Side-chain swaps in a minibinder against a DUF4145 domain-containing protein

The target was a DUF4145 domain-containing protein from Gammaproteobacteria, with the sequence: MDKDVPIFHLFQTLENINDFELTILKCHLLVEEALTELLANKSESPKYILEARLTFANKLQISRALADTSCEPWVWAAISMLNKTRNRLAHNLTSSEVEADVAKFVLFIQNNQLMWPADILDVRNRDFFWAVFVVFKEIRSVVGVE

The starting minibinder had 68 residues: MSPLERRVEELTERSLEANEARIRALARRIAAAGGSDDDDDIDAVVAELLEKARQEGRDNYREELGVP

This is the structural model for those sequences.
């Protein structure tokens, strides 16, 4: 992920995807890239992190092990929920089951925010994109804490 | 103020207005948990949470719109 590119441009790219399941997979990849960046920042030799071929779940657990108190517990839980949603897609969930998983993820994050955007963006899946954006920003802030 | 900075402030204020009732309710619960139902104590918690909310919105919209 290019660190100098505003997240807004990232969401613009995702808006052009009409397949919601593909959108979930892309957002999961973005969060995984943020976790990888966190691990690299906390590693003396980042190359060996990449060579380990860590799973998303491994990256999440190791990131928490290294930076547990740098994020509130709800952040770690939200990342886990996104991973569960992505993994369940491989089990042929119905469209309504996918929507239910996404709704739970969004509501969980929304309940942990003081501010949620008013309906000022007319984009499909706006709440999902905002939820992922919030989580992504929280992970990246760990790098800025140092 | 640039057009993007003005947009950030507009979005932040609109969102703050939309969330204000929920933030005030939260402030009352926090004050009550601390053993106070005094209006001045509640107002202090409200002011603190509203300022935190405003900063949260400003930071998020600046990042979303690419404002440095």

All structures and binding effects described here were predicted by computation, and none was measured.

The first design carried S15L in the binder's first helix and was predicted to be a far weaker binder than the starting sequence. S15 had formed a hydrogen bond to the backbone of target A118, which a leucine side chain cannot do. The variant could not be placed reliably on the target, so blaming that bond was only an inference. The starting sequence remained the working design.

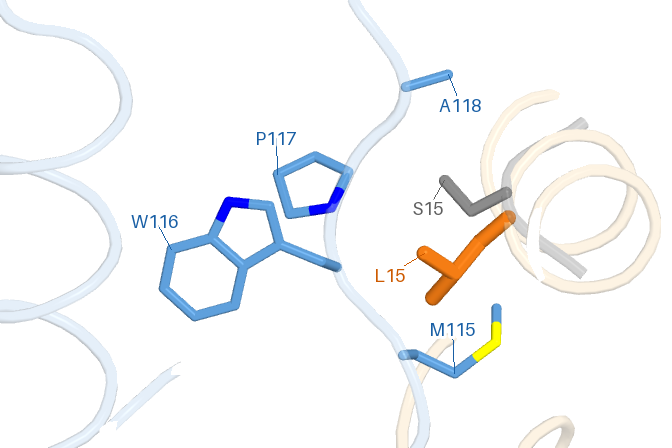
S15L overlaid on the earlier pose, with the old side chain in gray, the new one in orange, and target M115, W116, P117 and A118 in blue. In every panel, a dashed line is a polar contact in that particular model; a bond that most other predictions lack is treated as absent in the text.

The L49D variant, altered in the second helix, was computed to bind less tightly than the working design and was dropped. L49 had only grazed target L114, and no dependable complex emerged with aspartate. So marginal a contact explained little, although a charge in place of leucine may have disturbed the binder's own packing.

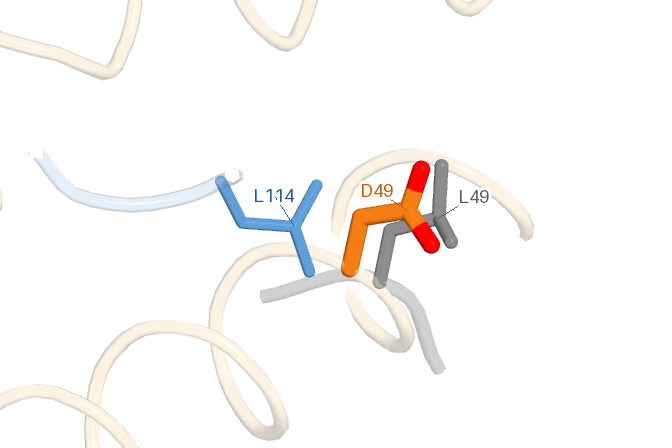
The binder swap L49D beside target L114.

For E64A, also in the second helix, the predicted verdict was improved binding. E64 had lain against target F8 and W130, and alanine touched both as well as F133, although a backbone hydrogen bond to F8 was no longer seen consistently. Removing a carboxylate from these aromatic surroundings probably outweighed the packing lost by binder E56 and E63. E64A was carried forward.

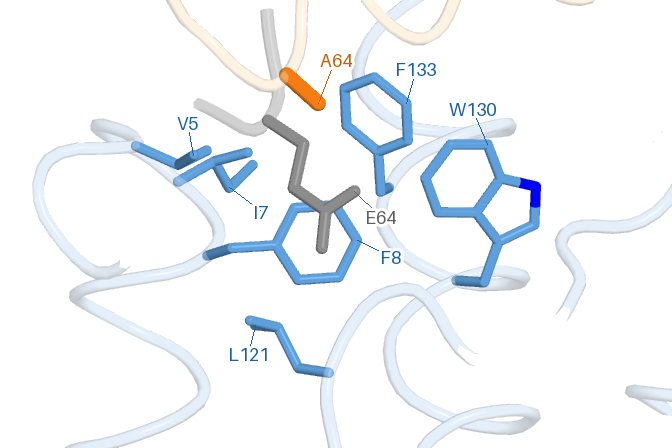
E64A among target I7, F8, W130 and F133.

With S15D, the modelled association with the target improved. Aspartate preserved the serine's hydrogen bond to the backbone of target A118 and its contact with M115, and also reached P117. Binder R14 now rested against target A118. A short carboxylate is a good acceptor for backbone amides, which may explain why it suited this target loop when leucine had not. S15D joined the working design.

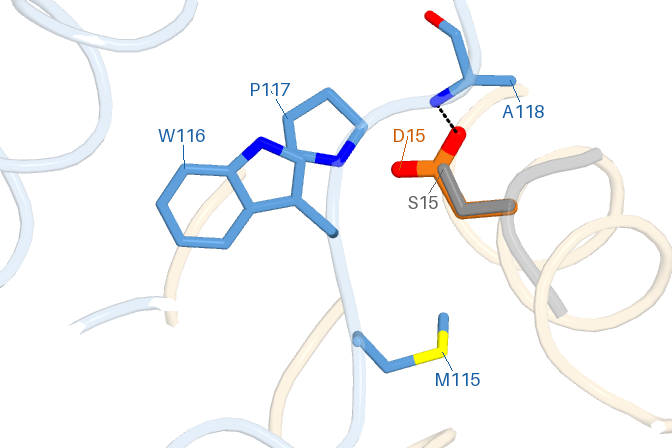
S15D beside target M115, W116, P117 and A118.

The design combining E63K, A64L and L65F was expected to bind more tightly than the working design. K63 stayed against target F133 and K137 and gained a hydrogen bond to S141, exchanging a like-charged target neighbour, E146, for another, K137. L64 added target I7 to contacts with F8 and F133, with its backbone bonded to that of F8. F65 touched F8 as leucine had, and binder D59 gained a salt bridge to target K137. Both fuller hydrophobic packing and the polar contacts may have helped, but no swap could be credited alone. All three were kept.

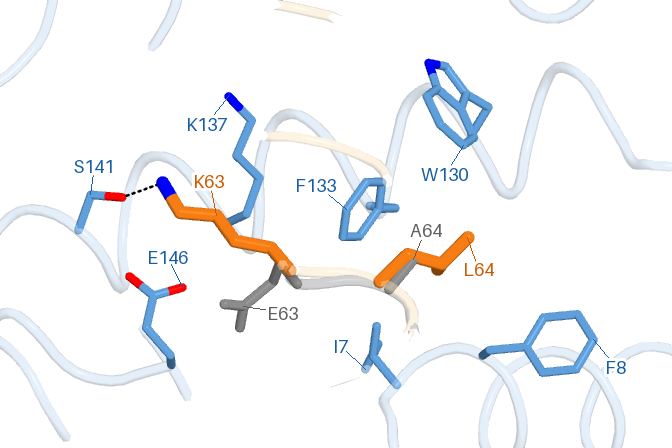
E63K and A64L with target I7, F8, F133, K137, S141 and E146.

A design with D39E, V46A and E56Q was predicted to be a weaker binder and was set aside. Binder positions 39 and 46 had no lasting contact with the target before or after. Q56 retained the hydrogen bonds to the backbone of target L114 and M115 but lost the glutamate's packing against Q113 and L114. That loss, or poorer internal packing with the smaller A46, could have been responsible.

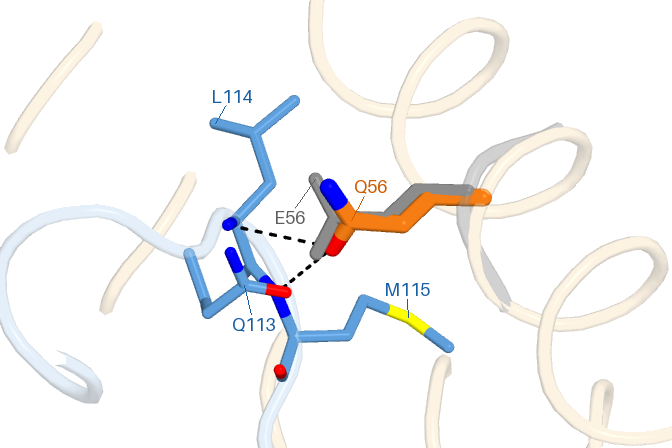
E56Q beside target Q113, L114 and M115.

The variant bearing R22W, N60W and Y61W was computed to bind far less tightly than the working design and was discarded. R22 had formed a hydrogen bond to the backbone of target L114, N60 had bonded to K137 while lying against W130 and F133, and Y61 had touched W130. No trustworthy arrangement was found with the tryptophans. Lost hydrogen bonds and crowding were both plausible causes.

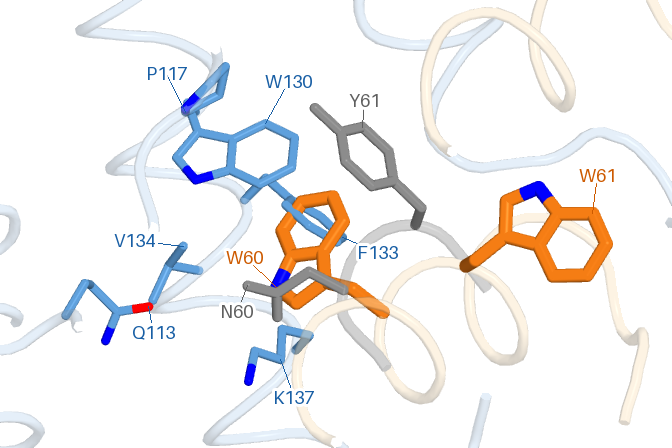
N60W and Y61W overlaid on the earlier pose, with target P117, W130, F133 and K137.

For A53D, E56H and L64W together, predicted binding worsened greatly. D53 lost the alanine's contact with target L114 and put a charge beside M115. H56 lacked the glutamate's hydrogen bonds to the backbone of those residues, and binder N19 lost its bond to target W116. W64 spread onto target F11, F129 and W130 but gave up the backbone bond with F8. Broader aromatic contact apparently could not offset these losses, and none of the swaps was kept.

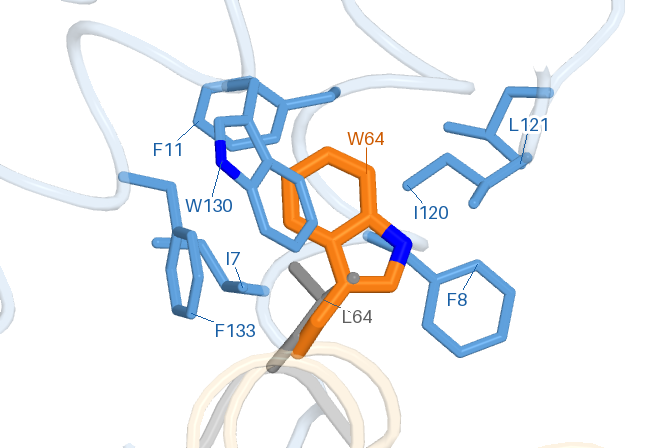
L64W among target I7, F8, F11, W130 and F133.

With E17D, N19L and F65L, the modelled association deteriorated sharply, and the working design stood. Binder position 17 had no regular target partner in either form, and L65 still touched target F8. L19 stayed against target M115 but could not reproduce the asparagine's hydrogen bond to the W116 backbone. This was the likeliest cause, although the combination did not isolate it.

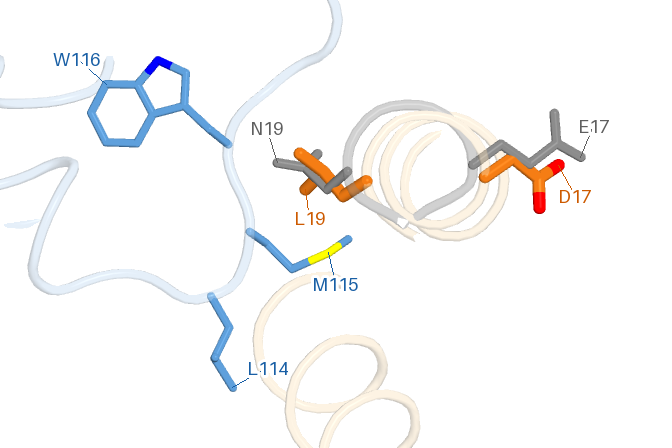
N19L and E17D with target L114, M115 and W116.

The design with D15V, R22S and L49K was expected to bind far less tightly and was also rejected. V15 still lay against target M115 and P117 but lost the hydrogen bond to A118. The short S22 no longer reached target L114, which K49 merely brushed, as leucine had. Binder N19 also lost its bond to target W116. New packing elsewhere seemed a poor substitute for this hold on the loop's backbone.

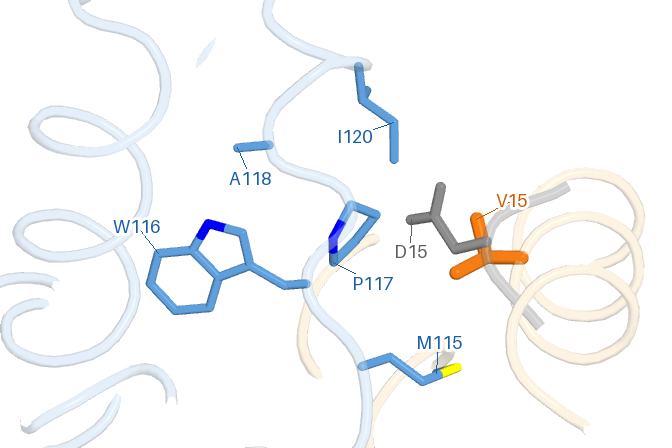
D15V beside target M115, W116, P117, A118 and I120.

The E17P design was predicted to be about as effective a binder as the working design and was not adopted. Neither residue engaged the target steadily. Binder R22 gained a hydrogen bond to the backbone of target Q113, while binder R14 and D15 lost packing against target A118 and M115, respectively. Proline usually strains a helix, and the contacts did not explain why it was tolerated here.

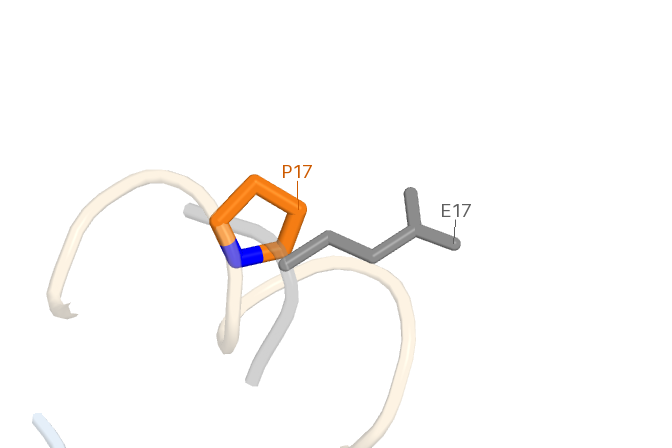
E17P in the binder, with no target residue near enough to be drawn.

The variant with D39E alone was computed to bind about as tightly as the working design, which was retained. The swap preserved the charge at a position with no persistent target contact. This suggested that the earlier setback with D39E, V46A and E56Q had owed more to one or both of the other swaps.

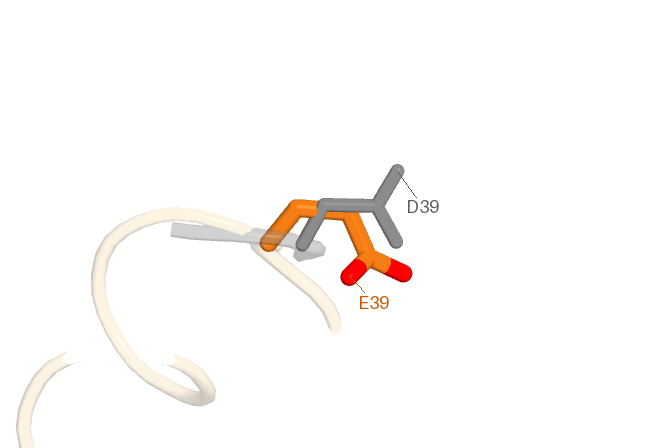
D39E in the binder, with no target residue close enough to appear.

For N19Y, the predicted verdict was poorer binding, and asparagine was kept. Tyrosine lay against target M115 and W116, but the hydrogen bond to the W116 backbone disappeared, as did that between binder R22 and target L114. In line with the design containing N19L, position 19 appeared to need a small amide able to pair with the target's backbone more than it needed extra nonpolar surface.

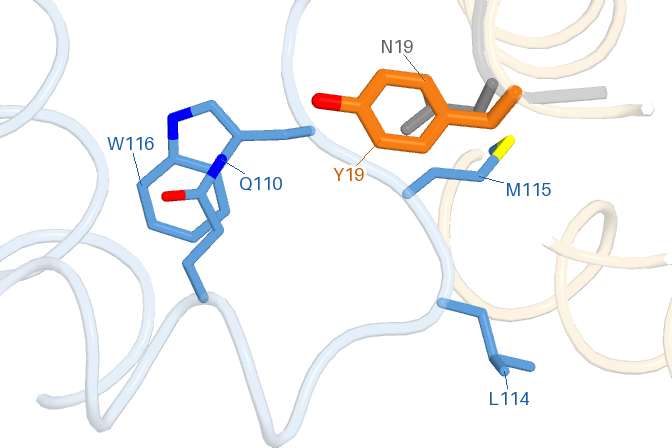
N19Y beside target Q110, L114, M115 and W116.

With D15L, the modelled association deteriorated greatly, and the swap was discarded. Leucine maintained packing against target M115 and P117 but lost the hydrogen bond to A118, and binder R14 and A18 also lost contact with that target residue. Every design with leucine or valine at position 15 had now fared far worse, which implied that the bond made by serine or aspartate helped seat the first helix.

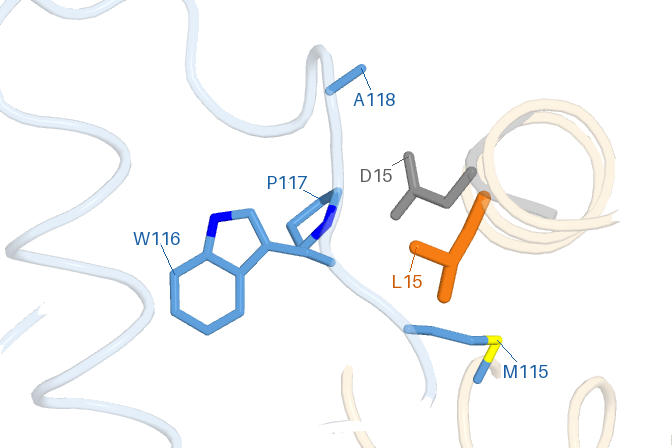
D15L beside target M115, W116, P117 and A118.

The G57L variant was expected to bind far less tightly than the working design and was not pursued. G57, in the second helix, had made only glancing contact with target M115, and the leucine variant yielded no reliable binding geometry. The glycine probably left room for M115 that a large side chain would have occupied.

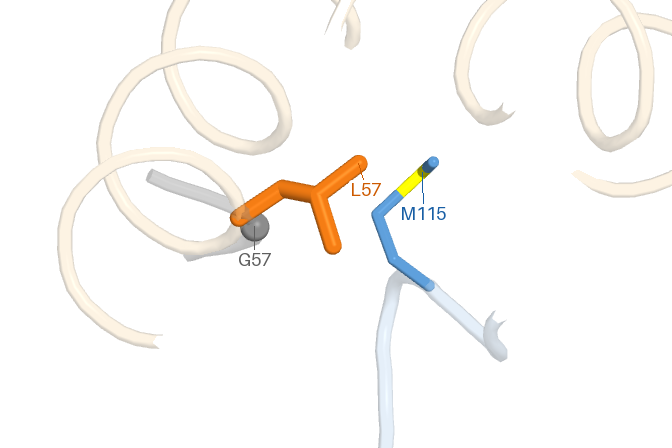
G57L beside target M115.

A design with R14H, R22F and F65Y was predicted to be a much weaker binder and was dropped. R14 had rested on target A118 and I120, R22 had bonded to the backbone of L114, and F65 had touched F8. The new complex was too uncertain for its contacts to be read. Phenylalanine could not have supplied the arginine's hydrogen bond, but position 22 had never been changed alone, so its share remained unclear.

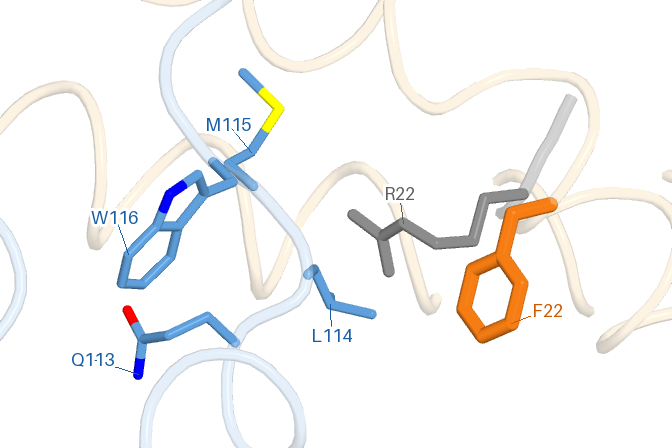
R22F overlaid on the earlier pose, with target Q113, L114, M115 and W116.

The variant with G57A, N60D and L64F was computed to bind less tightly than the working design and was not kept. A57 packed against target M115, D60 formed a salt bridge with K137, and F64 extended to F11, I120 and W130. However, the backbone bond with target F8 was lost, as it had been with W64, and so was packing against target A118 and Q113. Added bulk may have shifted the binder, although the swaps could not be separated.

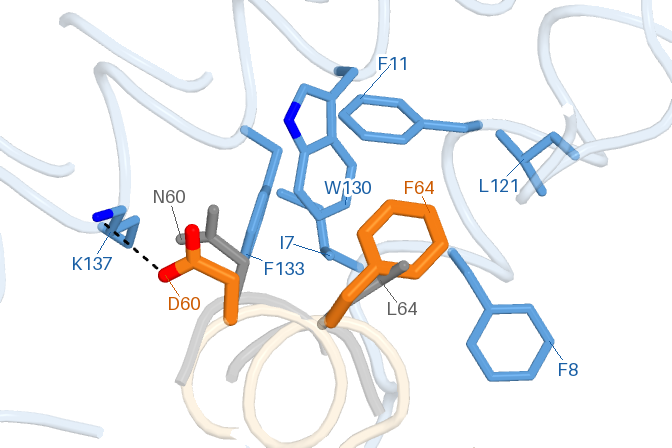
L64F and N60D with target I7, F8, F11, W130, F133 and K137.

The best design overall carried S15D, E63K, E64L (by way of alanine) and L65F. It was predicted to bind far better than the starting sequence, with a confidently modelled interface.

Its sequence was: MSPLERRVEELTERDLEANEARIRALARRIAAAGGSDDDDDIDAVVAELLEKARQEGRDNYRKLFGVP

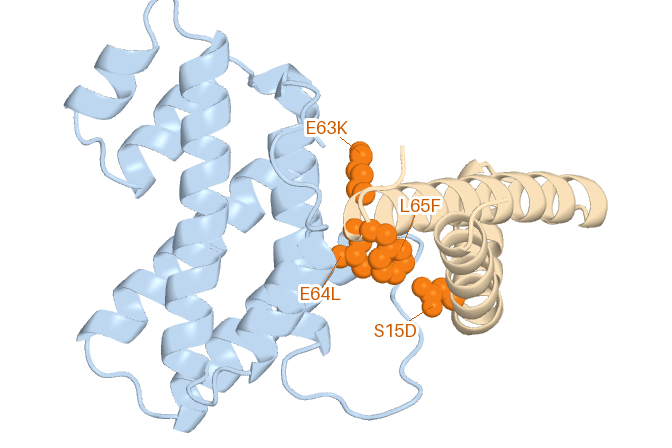
The whole final complex, with the target in pale blue, the binder in pale orange and the side chains that differ from the start as orange spheres.

Taken together, the predictions favored a binder that met two parts of the target with different chemistry. Along the target loop from Q113 to A118, they favored hydrogen bonds to the backbone from binder D15, N19, R22 and E56. The evidence was strongest for a short polar residue at position 15, preferably aspartate, and for asparagine at 19, since R22 and E56 were changed only in combinations. Small residues at binder positions 53 and 57 appeared to suit the space around target M115, and leucine was preferred to aspartate at 49.

On the target's hydrophobic patch of I7, F8, W130 and F133, the predictions favored a nonpolar residue of modest size at binder position 64. In the best design this was leucine, accompanied by Y61 and F65, while binder D59, N60 and K63 made polar contacts with target K137 or S141. The predictions disfavored replacing the loop's hydrogen-bonding partners with hydrophobic groups and placing leucine at position 57, and they went against the combinations with aromatic residues at 60 or 64. Wider contact brought no predicted gain in the designs that surrendered hydrogen bonds to the target loop.